# Substitutions in a minibinder against MntR

A loop phenylalanine, with an asparagine, a serine and an arginine close by, marked the chosen site on the bacterial transcriptional regulator MntR. A second loop contributed a tyrosine, and neighbouring strands added valine and methionine. The binder was a helical protein of 67 residues.

Target sequence: MNNNDFHTFSEYMKKEDNSLTASMEDYLEMIYRLSVNSGFTRIHELSDALNVQPPSATRMVQKLAELHFLKYEKYGVIMLEENGKVMGRSLLKRHNTIEALLRVLGVSEKAVLIETEKMEHTISDETIKCFEKYINFTENNPDIVTKYNAYKSSKT

Starting binder sequence: DEERDERQRQLIRFGFRYIYLLLKRGNHRAARRIARAILEFARTTVRNPEMAADAERNARYFLREMQ

Predicted starting complex, target first:
């Protein structure tokens, strides 16, 4: 029996030093975003959005197809499969949660974009859930946000 | 209206999925008819401008590829 017969997606990602995992996540999230209105995207749209060369995008899309997250079809059409849609939706929600937290804390818009990209591939699901709960709490208790903003201003 | 936009989005998604299935069967004539129908729907009926532009761009893409 080959020693790789029992490899899982998770084991593969650990072997590739998480940087490959982050790249796959960026692709799935972007494909989900680009597919929102028509239900598909194309290699050239994807490569432009990720600022990568089309051959690089094709190679990664082929890997994701082998892992059954999407179908890569004739005419350069990319269609997410159900597990790809679930993963892409989850990754987008994670991205938006981190951005929302940073904005509530008063991080500048420029830094929000940069810091979200650094955080979204490394922060645990437990931490993201805590971020979500805090955001919901502030939305339901706007006086807390007012008090926090007053506290920040009082140190000047 | 948000509910109208969602209904129109689902019709667009369904239409493009149907084009894809027709192309897999080699039925380019039917696929062209559906692509033209999506194009007309996007130009005359879709209220959300970004959704309309996206649907029109993608319908025109398929029409070029099926010539």
């Amino acid at each position: 029996m080959n020693n790789n017969d029992f490899h899982t997606f998770s084991e593969y990602m650990k072997k590739e030093d998480n940087s490959l995992t982050a790249s796959m996540e960026d692709y799935l999230e972007m494909i989900y975003r680009l597919s929102v209105n028509s239900g598909f995207t194309r290699i050239h749209e994807l490569s432009d959005a990720l600022n990568v060369q089309p051959p690089s995008a094709t190679r990664m899309v082929q890997k994701l197809a082998e892992l059954h997250f999407l179908k890569y079809e004739k005419y350069g059409v990319i269609m997410l499969e159900e597990n790809g849609k679930v993963m892409g939706r989850s990754l987008l929600k994670r991205h938006n949660t981190i951005e929302a937290l940073l904005r509530v804390l008063g991080v500048s818009e420029k830094a929000v974009l940069i810091e979200t990209e650094k955080m979204e591939h490394t922060i645990s699901d437990e931490t993201i859930k805590c971020f979500e709960k805090y955001i919901n709490f502030t939305e339901n208790n706007p006086d807390i946000v007012t008090k926090y903003n007053a506290y920040k201003s009082s140190k000047t | 209206d948000e509910e109208r936009d969602e209904r129109q989005r689902q019709l667009i998604r369904f239409g493009f999925r149907y084009i894809y299935l027709l192309l897999k069967r080699g039925n380019h004539r039917a696929a062209r008819r559906i692509a033209r129908a999506i194009l007309e729907f996007a130009r005359t009926t879709v209220r959300n401008p970004e959704m309309a532009a996206d649907a029109e761009r993608n319908a025109r893409y398929f029409l070029r590829e099926m010539q």

All structures and binding outcomes here came from computation, not from experimental measurement. Each design introduced substitutions into the reference, meaning the best binder up to that point, and was compared with it.

## Design 1: I12L and N58R

Carrying I12L and N58R, the complex was predicted to be far less stable than the starting one. No reliable binding arrangement emerged. Binder Asn58, in helix 3, had hydrogen-bonded to target Ser38 and Arg42 and rested against Phe40, whereas Ile12, in helix 1, only grazed target Asn37 and Ser38. A long cation may have been ill suited beside Arg42, although the two changes could not be separated.

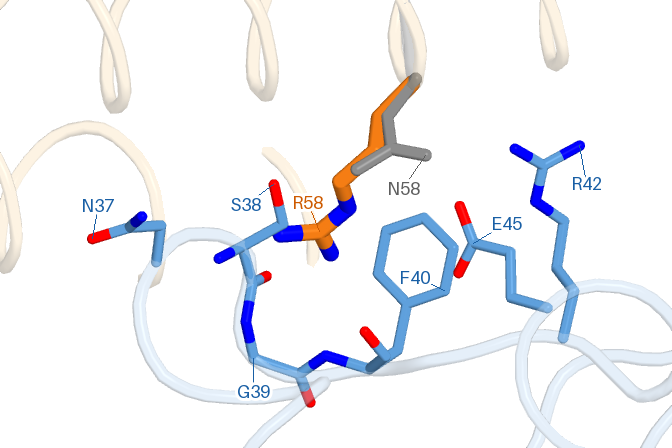
N58R laid onto the earlier pose near target Ser38, Phe40 and Arg42, with the old side chain gray, the new one orange and target residues blue. The close-ups each come from a single predicted structure, whose polar contacts are dashed; some don't hold up in repeat predictions, and the text doesn't count them.

## Design 2: R9S and E65L

R9S with E65L probably left the binder holding the target far less tightly, and the model could not place it with confidence. Binder Arg9, in helix 1, had lain along target Asn37 and hydrogen-bonded to it, while Glu65, in helix 3, had leaned on target Tyr75. Serine shortened the first side chain and leucine removed the charge of the second. Either could have contributed.

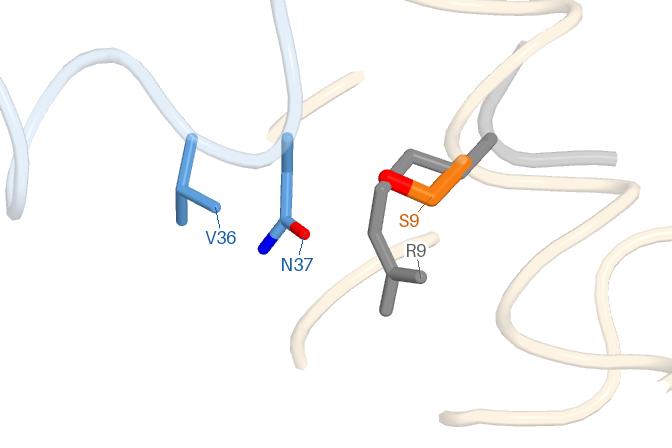
R9S beside target Val36 and Asn37.

## Design 3: R9L

R9L alone appeared to leave predicted affinity far lower, with no dependable pose. Leucine retained some of the aliphatic bulk of binder Arg9 but could not hydrogen-bond to the amide of target Asn37. This suggested that the position needed a polar tip as well as a surface to pack with.

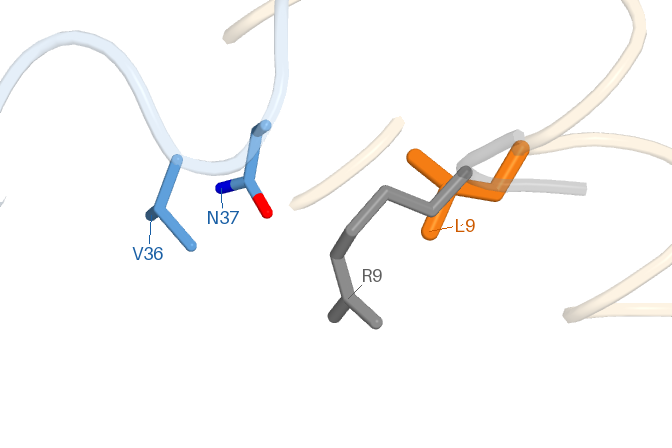
R9L near target Val36 and Asn37.

## Design 4: R57D

Bearing R57D, the binder was predicted to bind more strongly. Binder Arg57, in helix 3, had made no lasting contact with the target, but Asp57 formed a salt bridge with target Arg42. Reversing the charge beside this basic residue probably accounted for the gain. An unfavourable approach of binder Lys24 to target Lys71 also disappeared. This design became the reference.

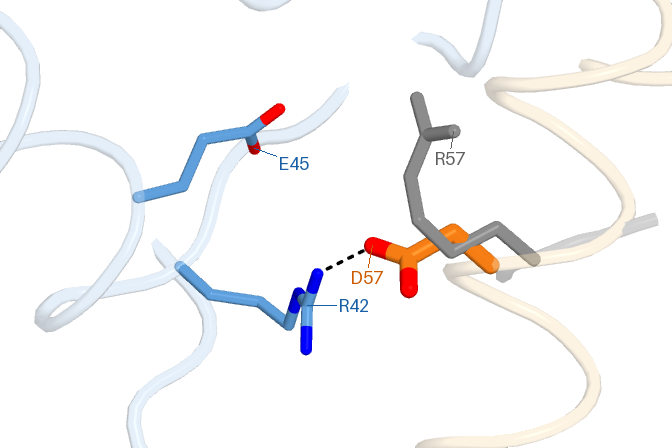
R57D with target Arg42 and Glu45.

## Design 5: R9L

With R9L added to the R57D reference, affinity was expected to fall steeply. Once more the binder found no well-defined position. The salt bridge available to binder Asp57 apparently could not make up for removing the hydrogen bond between Arg9 and target Asn37.

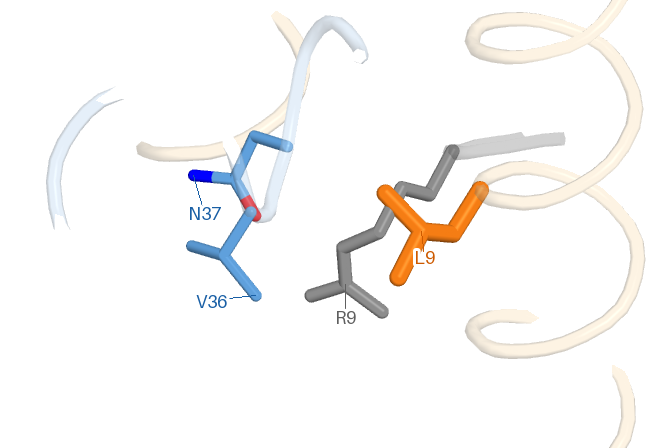
R9L next to target Val36 and Asn37.

## Design 6: F16I

According to the model, F16I probably lowered affinity sharply, and the resulting pose was uncertain. Binder Phe16, in helix 1, had lain against target Ser38 and Phe40. Isoleucine is also hydrophobic, but it is shorter and branches next to the backbone. The fit to this loop therefore seemed to depend on the size and flat shape of the phenyl ring.

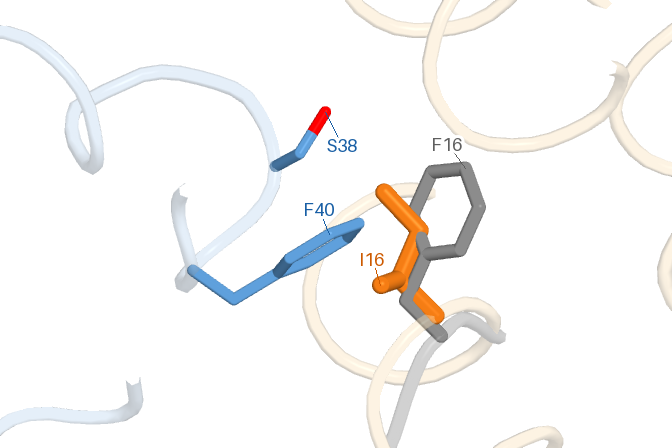
F16I laid onto the earlier pose, with target Ser38 and Phe40.

## Design 7: Y20R and M51S

With Y20R and M51S, the computed complex appeared much less stable and had no trustworthy geometry. Binder Tyr20, in helix 1, had contacted target Met79 and hydrogen-bonded to Glu73, and Met51, in helix 3, had covered target Asn37. Arginine could in principle have paired with Glu73, but the design gave up both an aromatic ring and a long nonpolar side chain. Their separate costs were unresolved.

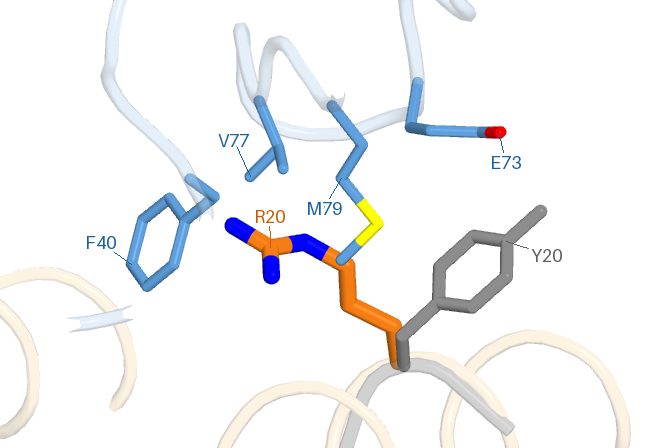
Y20R laid onto the earlier pose, near target Phe40, Glu73, Val77 and Met79.

## Design 8: E65R

In the prediction, E65R probably left the binder attached far more weakly. No credible placement was obtained. Binder Glu65 had rested against target Tyr75 without forming a salt bridge, so its contact did not readily explain so large a loss. Both replacements tried here removed the carboxylate, which may have mattered near the basic target Arg42.

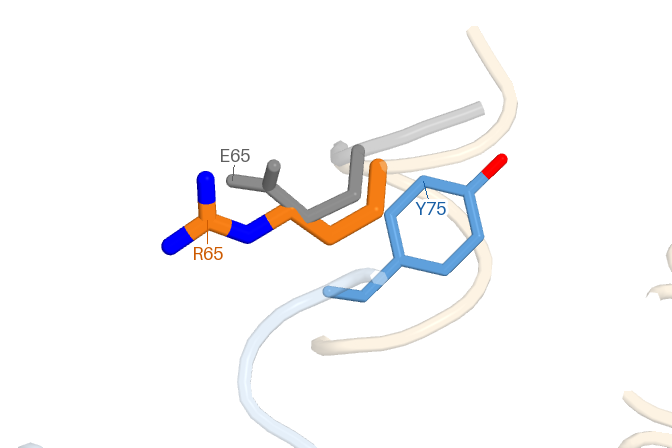
E65R beside target Tyr75.

## Design 9: Y20F

Y20F seemed to leave modelled affinity higher. Without its hydroxyl, binder residue 20 lost the hydrogen bond to target Glu73, and the ring settled against target Phe40 and Val77 while still touching Met79. Binder Lys24 now formed a salt bridge with Glu73. The position appeared to suit a nonpolar ring, consistent with the poor prediction for the design containing Arg20. Y20F joined R57D in the reference.

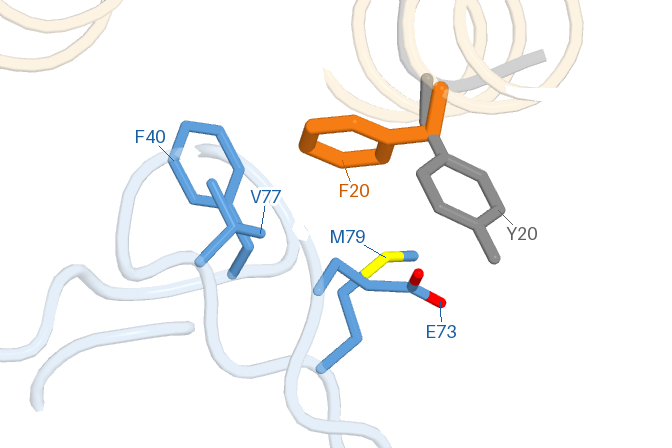
Y20F among target Phe40, Glu73, Val77 and Met79.

## Design 10: R9S and F62M

Bearing R9S and F62M, the binder was computed to bind less strongly. Binder Ser9 only brushed target Val36 and Asn37, without the hydrogen bond that arginine had made. In helix 3, Phe62 had sat against target Phe40 and Val77, but Met62 contacted Tyr75 instead. Binder Leu23 also lost touch with target Tyr75, as did binder Asp54 with the surface of target Asn37. Both the polar and the hydrophobic contacts had thinned, so neither substitution could be singled out.

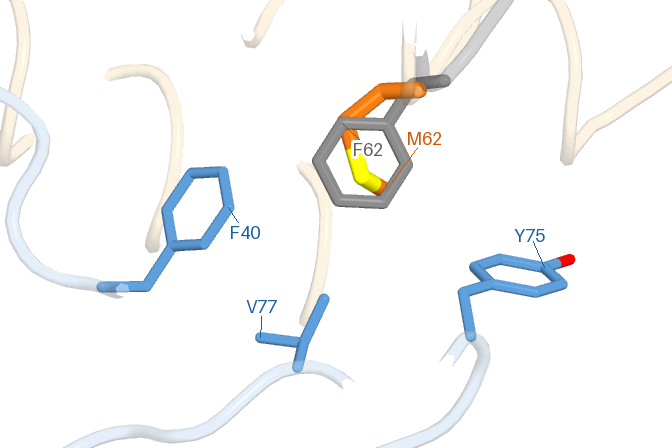
F62M with target Phe40, Tyr75 and Val77.

## Design 11: D54E

With D54E, affinity was expected to stay about the same. Binder Asp54, in helix 3, had lain against target Asn37 and hydrogen-bonded to Ser38, close to the like-charged Glu45. The longer Glu54 hydrogen-bonded to both Asn37 and Ser38 and avoided Glu45, but gave up the packing. These changes may have cancelled out, and the reference kept aspartate.

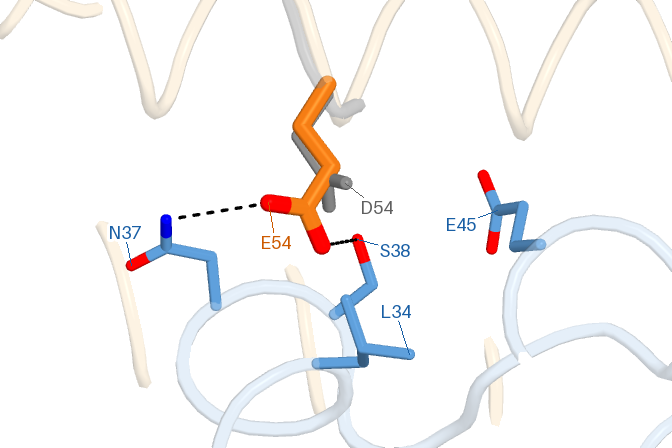
D54E near target Asn37, Ser38 and Glu45.

## Design 12: N58S

The model indicated that N58S probably reduced affinity greatly, and it gave no reliable pose. Serine is polar but was likely too short to link target Ser38 and Arg42 while touching Phe40, as binder Asn58 had done. Taken with the earlier design containing the much longer arginine, this suggested a position that required both the length and the amide group of asparagine.

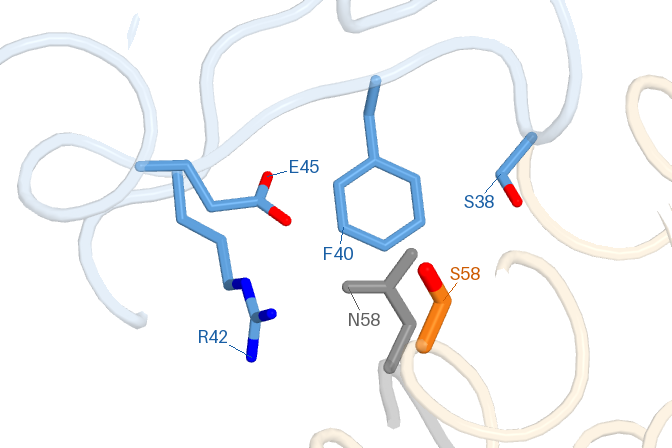
N58S with target Ser38, Phe40 and Arg42.

## Design 13: D1N

Carrying D1N, the modelled complex appeared about as stable as the reference. Neither aspartate nor asparagine at the binder's N-terminus made a persistent contact with the target. Removing a charge so far from the interface apparently mattered little, and the substitution was not retained.

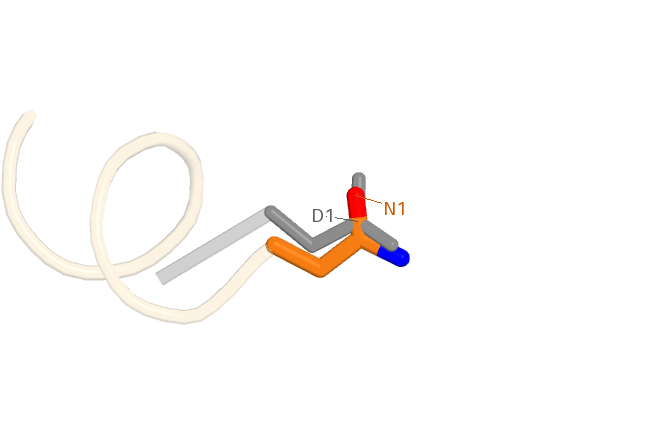
D1N, with no target residue close enough to be drawn.

## Design 14: M51S

M51S on its own probably left the binder less tightly bound in the model. Binder Ser51 hydrogen-bonded to target Asn37, where methionine had packed against it. However, binder Arg9 lost its own hydrogen bond to Asn37, and the salt bridge from binder Lys24 to target Glu73 disappeared. The new bond seemed a poor exchange for the cover provided by methionine and the contacts that accompanied it.

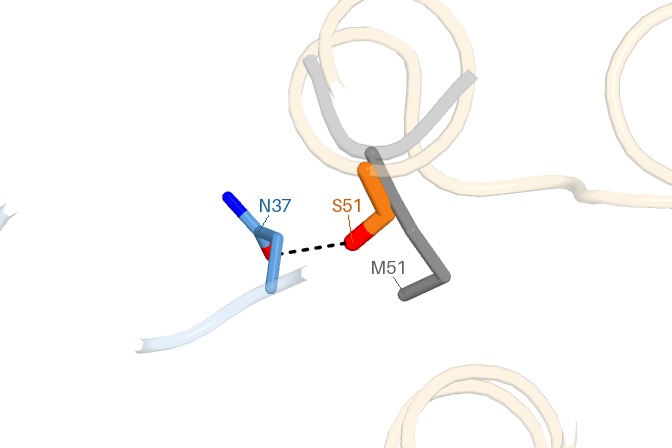
M51S beside target Asn37.

## Design 15: R9L

On the reference containing R57D and Y20F, R9L appeared to leave computed affinity far lower. This time the contacts could be read: binder Leu9 still touched target Asn37, but the hydrogen bond was gone and binder Met51 no longer lay against that residue. Binder Met66 gained contact with target Tyr75, evidently without compensating. The result supported the inference that packing alone was insufficient at position 9.

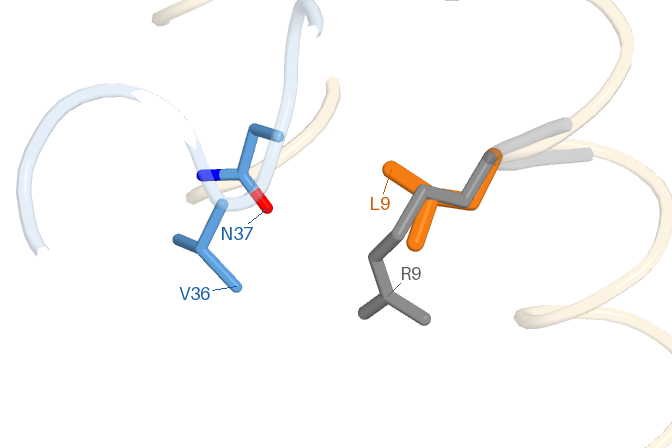
R9L with target Val36 and Asn37.

## Design 16: F14A and M66L

Bearing F14A and M66L, the binder was predicted to hold the target more strongly. Binder Met66, at the end of helix 3, had only skimmed target Tyr75, whereas Leu66 sat against it. His28, in binder helix 2, gained a hydrogen bond to the same tyrosine, although the salt bridge between binder Lys24 and target Glu73 was lost.

Position 14, in helix 1, made no sustained target contact as either phenylalanine or alanine. Closer enclosure of Tyr75 was a plausible explanation, but an indirect effect of F14A could not be excluded. Both substitutions entered the reference.

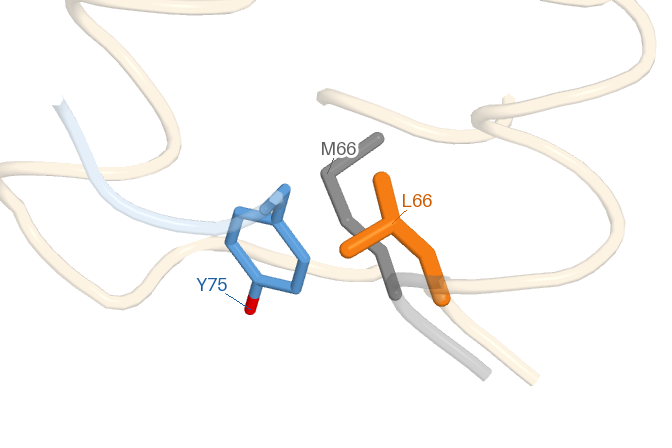
M66L beside target Tyr75.

## Design 17: F16H and M51N

With F16H and M51N, affinity was expected to decrease greatly, and the binder's position became uncertain. Histidine put a smaller, polar ring where binder Phe16 had met target Ser38 and Phe40. Asparagine put a short amide where binder Met51 had covered target Asn37. Both changes reduced nonpolar surface, in keeping with the earlier losses at these positions, but their shares were unknown.

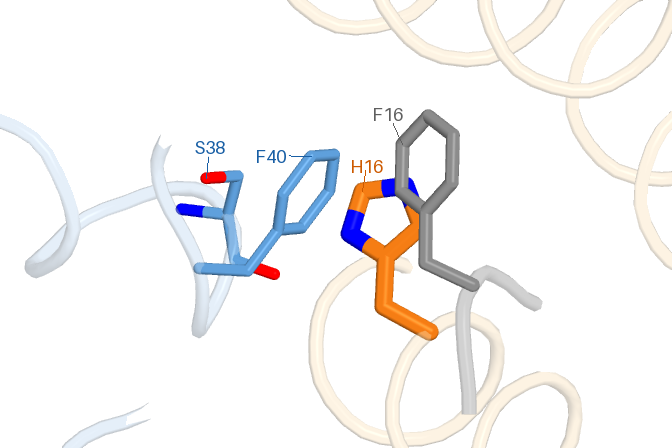
F16H laid out with target Ser38 and Phe40.

## The resulting binder

The best binder was design 16, which carried F14A, Y20F, R57D and M66L. It was predicted to bind far better than the starting design, and its interface was modelled with confidence.

Final binder sequence: DEERDERQRQLIRAGFRYIFLLLKRGNHRAARRIARAILEFARTTVRNPEMAADAEDNARYFLRELQ

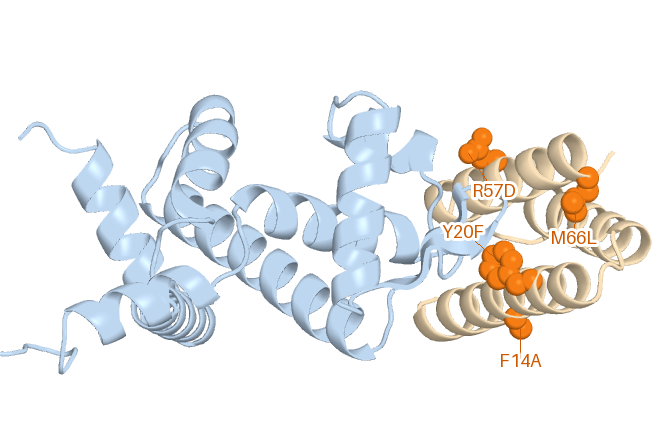
The whole final complex, with the target pale blue, the binder pale orange and the side chains that differ from the start as orange spheres.

## What the predictions favoured at this site

Around target Phe40, the predictions favoured phenylalanines at binder positions 16, 20 and 62, the last two also reaching target Val77. Isoleucine was a poor replacement at 16 and tyrosine was inferior at 20. Histidine at 16, arginine at 20 and methionine at 62 appeared only in paired substitutions, all predicted to weaken binding.

Target Asn37 and Ser38 called for hydrogen-bonding groups of suitable reach, supported by packing: arginine at binder position 9, asparagine at 58, either acidic residue at 54 and methionine at 51. Binder Arg13, which bonded to the backbone of target Val36, was never varied. Target Arg42 was best met by aspartate at binder position 57. Target Tyr75 was enclosed by binder Leu23, His28, Tyr61, Glu65 and Leu66, with leucine at 66 supported only in combination with F14A.

The predictions argued against arginine at binder positions 57 and 65, leucine at 9, and shortening 51 or 58 to serine. Overall, they favoured phenyl rings on the target's hydrophobic patch, well-matched polar side chains along its asparagine and serine loop, and a negative charge facing Arg42.